# Fitting a nanobody to a La-type RNA-binding domain

How does a binder cover exposed hydrophobic side chains while satisfying the charged and polar groups around them? This site, on an HTH La-type RNA-binding domain-containing protein from Emiliania huxleyi, sets phenylalanines and a leucine among arginines, acidic residues, threonines and an asparagine.

Target sequence: MAEAASDSSLAPPAELVSQLGFYFSDSNLRRDRFLIRLTGADGTGAVPIETLATFNRVAAHTQDVGVIVAALRQAPGLVVSDDEQSVRRVSPLP

Starting nanobody (VHH): EVQLVESGGGLVQAGGSLRLSCVASGISVSKHPLAWYRQPPGNERDWVATILKSLILYADSVKGRFTVSRDNAKNTLYLQMNSLEPEDTATYYCWDKNNDIWGQGTLVTVSS

A model of the two together, with the target as the first chain:
């Protein structure tokens, strides 16, 4: 049985979780000219995870989509789709 | 060093067509999130299209008339503009989301 501490693929980097949460945050999303076009003005539109993988600050942590999905599942206020291809905010922007 | 260079602008009559190019260096047009914007004379920059790996989004005002494509061998993003109207007159820019880099722009003038 593998120890969780020795297997980084099971625990996404904390900085990646924080970065992904920040992109969709109340303080950032409205001002992100790229992401707002995908989410729509209220912030609830689904964003393809393959698109997030193209962001420099995401790619700097990993190119493994599975790690990105794991990080998105840990970010509060986000829902990953059942097919694991997209993510959206649970709540609209205030 | 990332650079984006637009070209292909010019004077065209209403109803005409024009193809703009954005040649990239330092990034790959096939993998980087890119966009087309335009700035009408005396106005703010307006969003035209967002280019994702698998999907392209268009502003409602250009949907059905403008088409984005890529040529990966030339590392070039294209904007095919059909059925041009005088309100399409603007300087057109490509934009690289990751580096927040704009090209110098290419002027399109649509005469009535």
């Amino acid at each position: 049985m593998a120890e969780a501490a020795s297997d980084s693929s099971l625990a996404p980097p904390a900085e990646l979780v924080s970065q992904l949460g920040f992109y969709f945050s109340d303080s950032n999303l409205r001002r992100d000219r790229f992401l707002i076009r995908l989410t729509g003005a209220d912030g609830t539109g689904a964003v393809p995870i393959e698109t997030l993988a193209t962001f420099n600050r995401v790619a700097a942590h990993t190119q493994d989509v599975g790690v990105i999905v794991a990080a998105l599942r840990q970010a509060p206020g986000l829902v990953v789709s059942d097919d694991e291809q997209s993510v959206r905010r649970v709540s609209p922007l205030p | 060093e990332v650079q984006l260079v637009e070209s292909g602008g010019g004077l065209v009559q209403a109803g005409g067509s024009l193809r703009l190019s954005c040649v990239a260096s330092g990034i790959s047009v096939s993998k980087h999130p890119l966009a087309w914007y335009r700035q009408p004379p005396g106005n703010e920059r307006d969003w035209v299209a967002t280019i994702l790996k698998s999907l392209i989004l268009y502003a409602d005002s250009v949907k059905g008339r403008f088409t984005v494509s890529r040529d990966n061998a030339k590392n070039t993003l294209y904007l095919q503009m059909n059925s041009l109207e005088p309100e399409d007159t603007a300087t057109y820019y490509c934009w690289d989301k990751n580096n927040d880099i704009w090209g110098q722009g290419t002027l399109v003038t649509v005469s009535s």

All structures and effects on binding described here come from computation, not experiment. Numbering is sequential along each chain, and residues belong to the binder unless marked as the target's. Each mutant is made from and compared with the baseline, the best design so far, which changes only when a mutant improves on it.

## The rim and the aromatic center

K53L, in CDR2, is predicted to be deleterious. K53 only grazes target E50, and the mutant has no reliable pose from which to read new contacts. Leucine may forfeit a loose attraction between opposite charges.

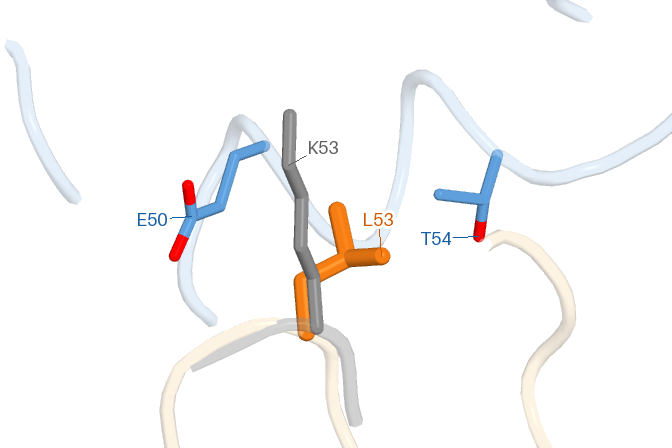
K53L near target E50 and T54, with the old side chain gray, the new one orange and target residues blue. Here and below, any dashes link polar atoms that lie close in one sampled model; the discussion ignores those that don't recur across predictions.

L34F with D100L greatly reduces predicted binding. L34 in CDR1 scarcely reaches target F34, whereas D100 in CDR3 forms a salt bridge with target R33. Leucine cannot keep that bridge, but with two changes and an uncertain pose, neither can be singled out.

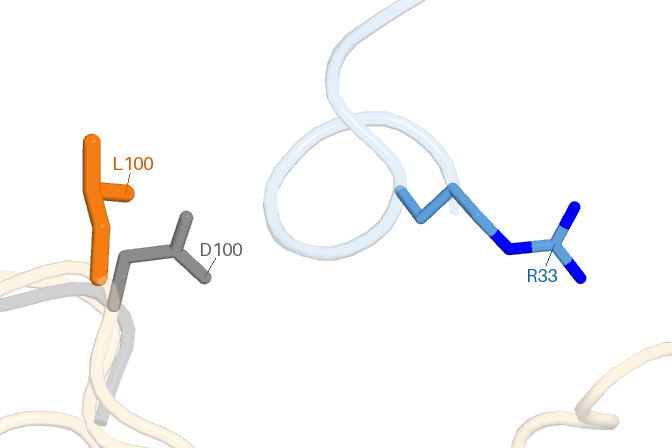
D100L beside target R33.

P33W with I51E gives a much poorer predicted binder. P33 in CDR1 rests against target F34 and F55, while I51 in CDR2 just brushes target F34. The mutant cannot be placed confidently; tryptophan's bulk and glutamate's charge are both plausible causes.

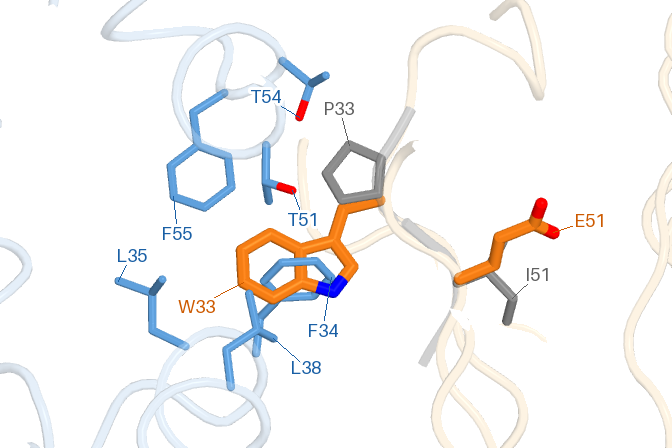
P33W and I51E, overlaid on the baseline pose, near target F34, L38 and F55.

## The polar edge and the hydrophobic flank

Together, N98L and N99R in CDR3 are predicted to be strongly deleterious. N98 hydrogen-bonds to the backbone of target T54 and N56 and to the target N56 side chain, and packs against target F55 and N56. N99 hardly meets target N56. Leucine lacks the amide for those bonds, although the unresolved pose leaves arginine's share unknown.

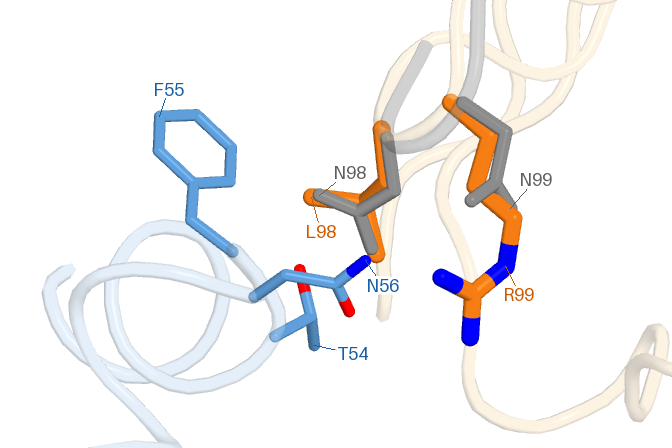
N98L and N99R, overlaid on the baseline pose, with target T54, F55 and N56.

With L57G in CDR2, predicted binding is sharply reduced. L57 lies against target L38, and the mutant has no dependable pose. Glycine removes the side chain and loosens the backbone, either of which could undermine this hydrophobic contact.

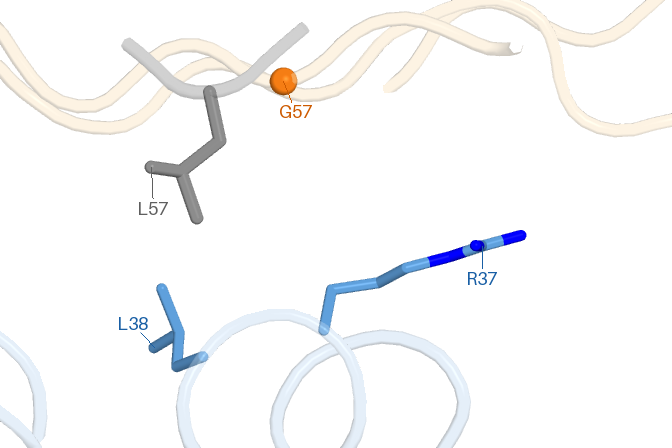
L57G beside target R37 and L38.

P33A with L52F is a far poorer predicted binder. P33 contacts target F34 and F55, and L52 in CDR2 contacts target F34 and L38. Both replacements are nonpolar, yet no convincing complex emerges, suggesting that shape matters as well as hydrophobicity.

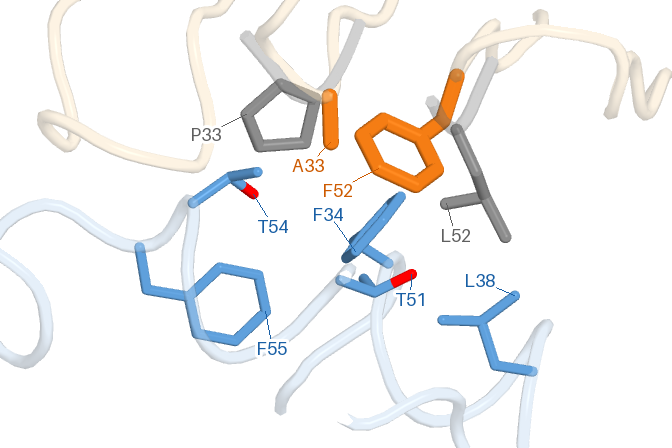
L52F and P33A among target F34, L38, T51, T54 and F55.

## Around target T54

K31R, in CDR1, is predicted to be neutral, so the baseline keeps lysine. Either side chain only skims target T54. Conserving the charge at such a peripheral position probably changes little that the target encounters.

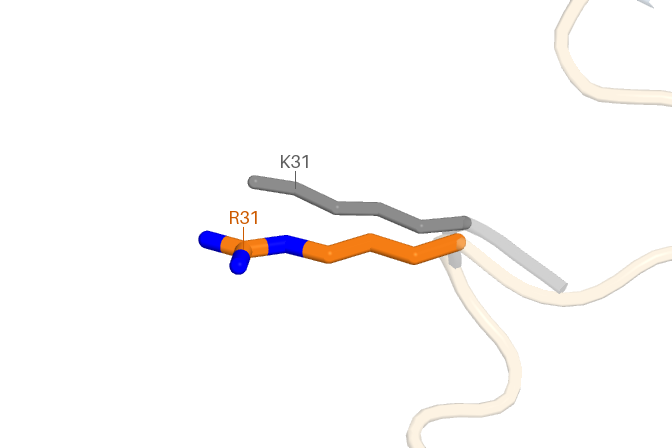
K31R, with no target residue close enough to be drawn.

N98V greatly reduces predicted binding. Valine's side chain cannot reproduce the hydrogen bonds to target T54 and N56, and the pose becomes uncertain. This single substitution shows that position 98 is sensitive even with N99 intact.

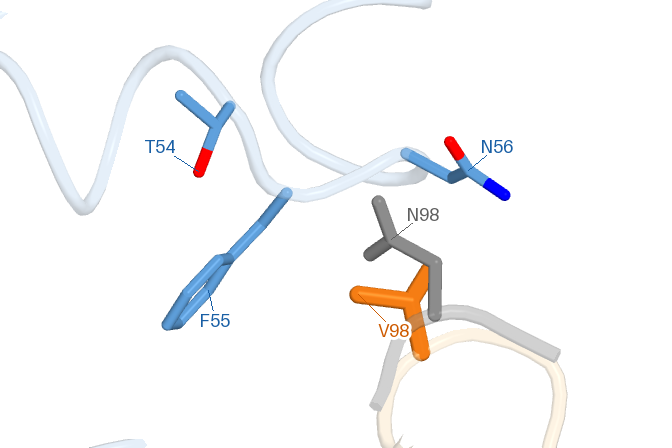
N98V, overlaid on the baseline pose, with target T54, F55 and N56.

P33F is predicted to be highly deleterious. An aromatic ring might seem a natural partner for target F34 and F55, but the mutant finds no reliable placement. Compact proline may fit where a phenyl ring cannot, and may also hold CDR1 in shape.

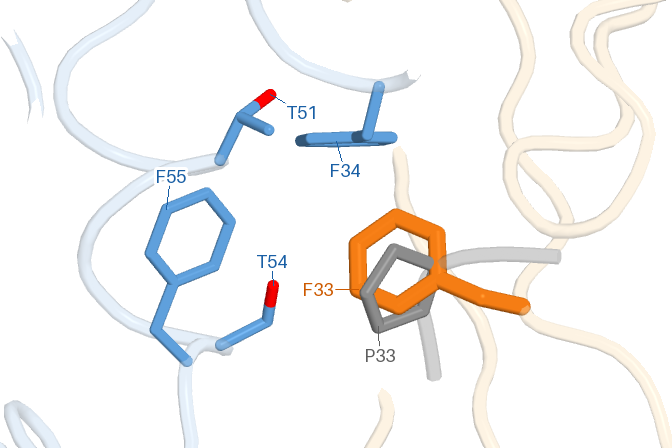
P33F near target F34, T51, T54 and F55.

K53D makes a much poorer predicted binder. It puts a negative charge where lysine grazes target E50, and the new contacts are uncertain. Electrostatics would fit both substitutions here: leucine removes an attraction, while aspartate, which fares worse, adds repulsion.

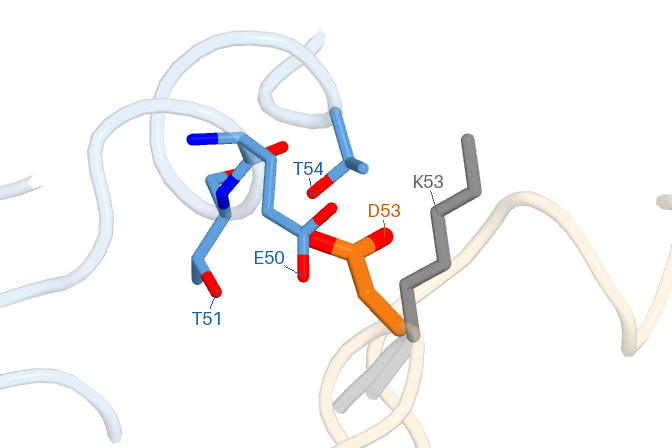
K53D, overlaid on the baseline pose, near target E50, T51 and T54.

L52V greatly improves predicted binding and becomes the baseline. Leucine packs against target F34 and L38; valine keeps target F34 but exchanges target L38 for T51 and T54. Elsewhere, framework Y37 gains a hydrogen bond to the target R33 backbone, K53 settles against target T54, and L55 meets target L38, while S54 loses its hydrogen bond to target E50. The shorter, branched side chain seems to let the whole binding face seat more closely.

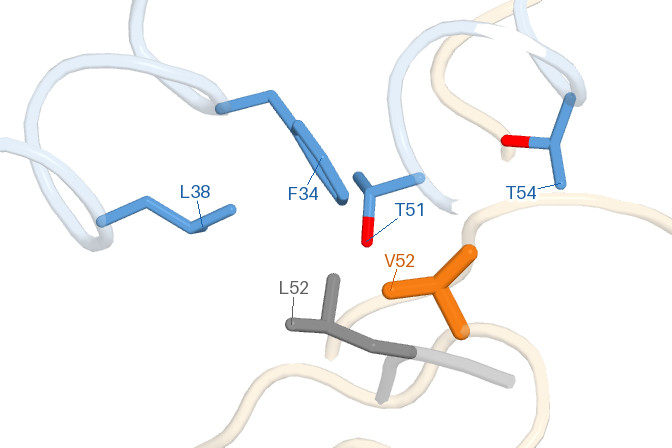
L52V among target F34, L38, T51 and T54.

P33Q with L55R is predicted to be strongly deleterious. In the new baseline, P33 touches target F34, T54 and F55, and L55 in CDR2 touches target L38 and P48. Both substitutions bring polar groups into largely nonpolar contacts, so either might explain the poorly defined pose.

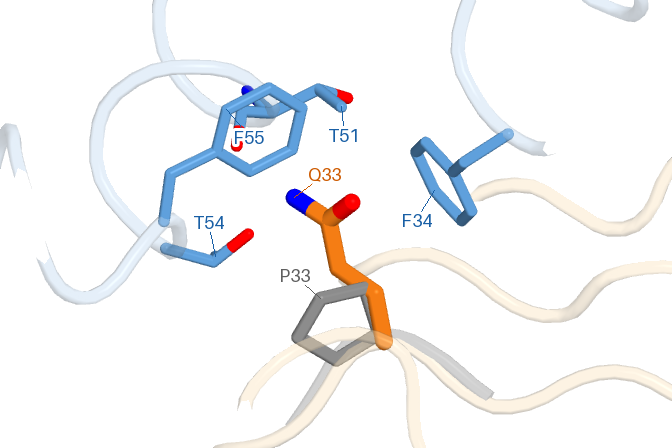
P33Q, overlaid on the baseline pose, near target F34, T54 and F55.

Predicted binding is much reduced by N98Y. Tyrosine can hydrogen-bond, but its hydroxyl lies much farther out than the amide that engages target T54 and N56. No trustworthy pose results, plausibly because the ring is too large.

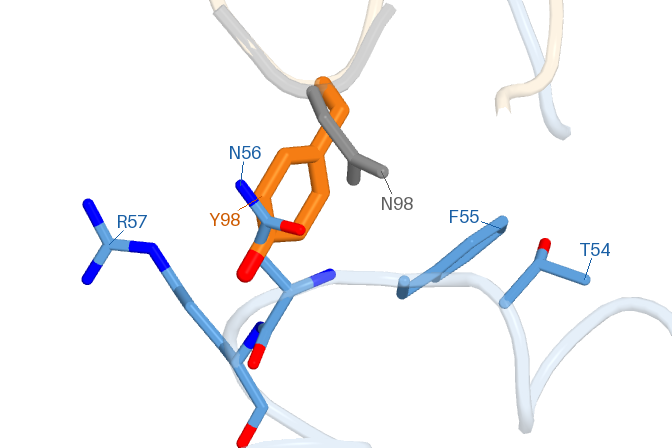
N98Y, overlaid on the baseline pose, with target T54, F55, N56 and R57.

## Between target F34 and R37

T50V, in CDR2, is predicted to be beneficial and is carried forward. Threonine contacts target F34, while valine contacts both target F34 and R37. Y37 also gains a hydrogen bond to target R37, and K97 a salt bridge with target D32. Exchanging a hydroxyl for a methyl preserves the shape and probably suits the neighboring aromatic ring better.

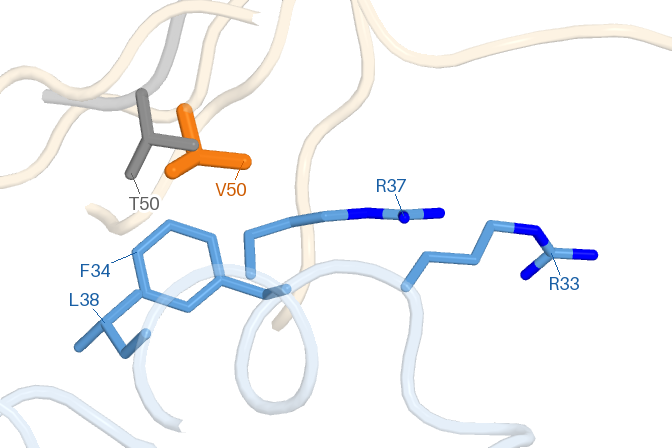
T50V with target R33, F34, R37 and L38.

V50Y with N98Q yields a far poorer predicted binder. Tyrosine may crowd target F34 and R37, where valine fits, and glutamine's extra methylene may misalign the amide with target T54 and N56. The pose is unreliable, and the two effects cannot be separated.

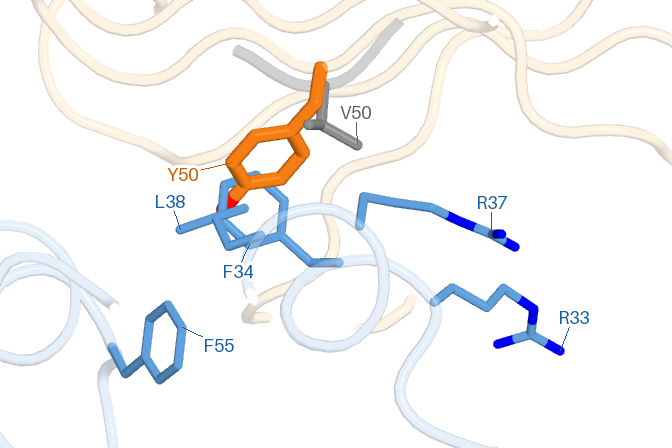
V50Y, overlaid on the baseline pose, near target R33, F34 and R37.

For P33T with I51L, predicted binding is greatly reduced. P33 packs against target F34, T54 and F55, whereas I51 has only glancing contact with target F34. The mutant's contacts are uncertain. Its outcome matches the other proline replacements, though I51L may contribute.

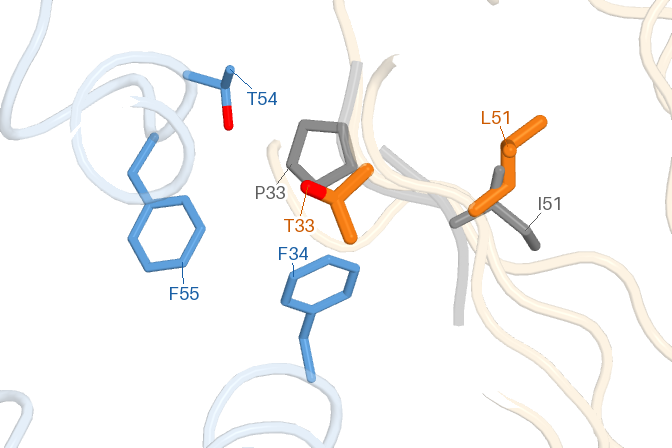
P33T and I51L, overlaid on the baseline pose, with target F34, T54 and F55.

## The CDR3 face

K31R with K97Y is a better predicted binder, and both substitutions enter the baseline. Position 31 still only skims target T54. K97 forms a salt bridge with target D32 and packs against target F34 and F55; Y97 keeps that packing, and both hydrogen-bonds to and lies against target D32. A ring tipped with a hydroxyl suits such a mixed surface. The earlier neutrality of K31R points toward tyrosine as the cause, although K97Y is not tested alone.

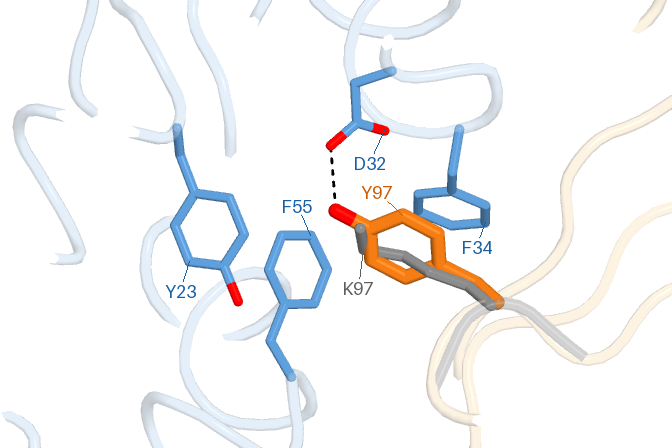
K97Y among target Y23, D32, F34 and F55.

N98H is predicted to be strongly deleterious. Histidine retains the packing against target F55 and N56 and the hydrogen bonds to the target T54 backbone and N56 side chain, but loses the bond to the target N56 backbone. That suggests a need for asparagine's exact geometry, though the contacts may not explain so large a drop.

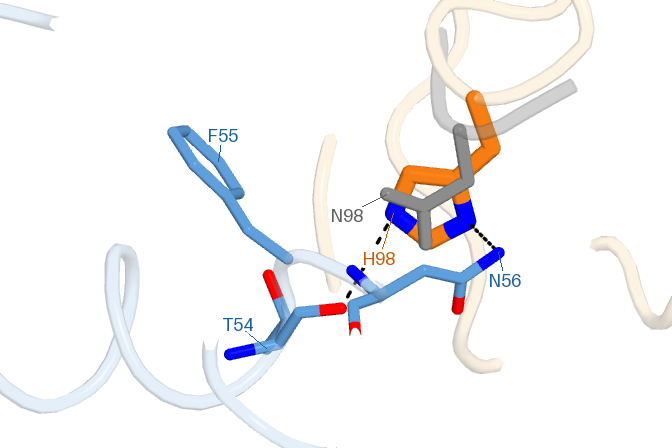
N98H beside target T54, F55 and N56.

R31K with W95Y sharply reduces predicted binding. R31 is marginal to target T54, whereas W95 packs against target R33 and F34. The mutant has no clear pose. Since lysine and arginine are comparable at position 31 in the starting design, the smaller ring at 95 is the likelier cause.

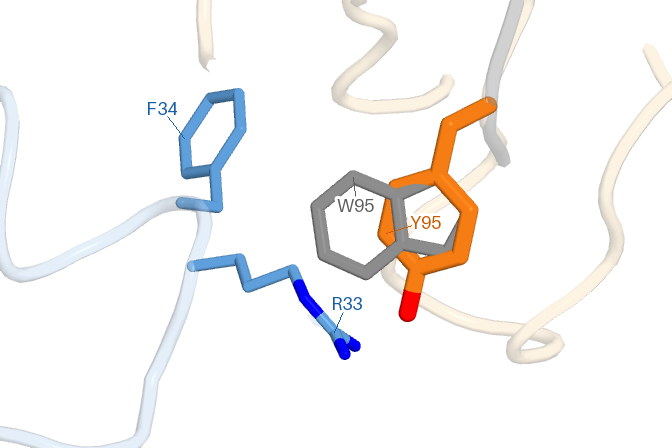
W95Y, overlaid on the baseline pose, with target R33 and F34.

## The whole interface

The best design carries K31R, T50V, L52V and K97Y. It is a far better predicted binder than the start, with a confidently modelled interface.

Final sequence: EVQLVESGGGLVQAGGSLRLSCVASGISVSRHPLAWYRQPPGNERDWVAVIVKSLILYADSVKGRFTVSRDNAKNTLYLQMNSLEPEDTATYYCWDYNNDIWGQGTLVTVSS

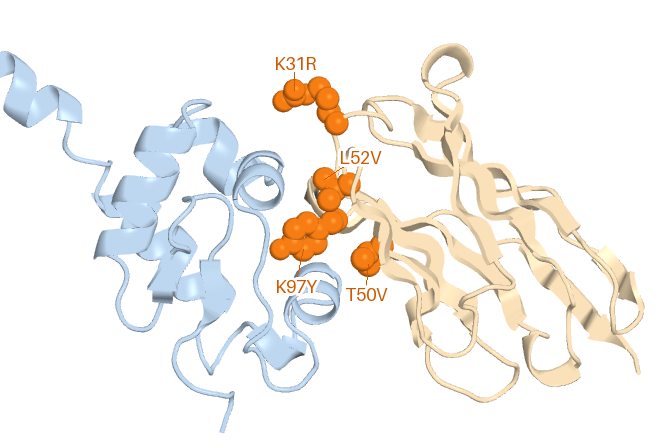
The final complex, with the target pale blue, the binder pale orange and side chains that differ from the start as orange spheres.

The predictions favor compact nonpolar residues around target F34: proline at 33 and valines at 50 and 52. Aromatics complete that cover from CDR3, with W95 against target R33 and F34, and Y97 spanning target D32, F34 and F55. L55 and L57 supply hydrophobic partners for target L38. From the framework, Y37 and W102 meet target R33, and W47 meets target R37, although these positions are never varied.

At the polar edge, the predictions favor asparagine at 98, bonded to target T54 and N56, and lysine at 53. They disfavor replacing P33 or N98, putting an acid at 53, or stripping the side chain from 57. Large rings at 50 or 52 and a smaller ring at 95 also look unpromising, though that evidence comes only from paired substitutions.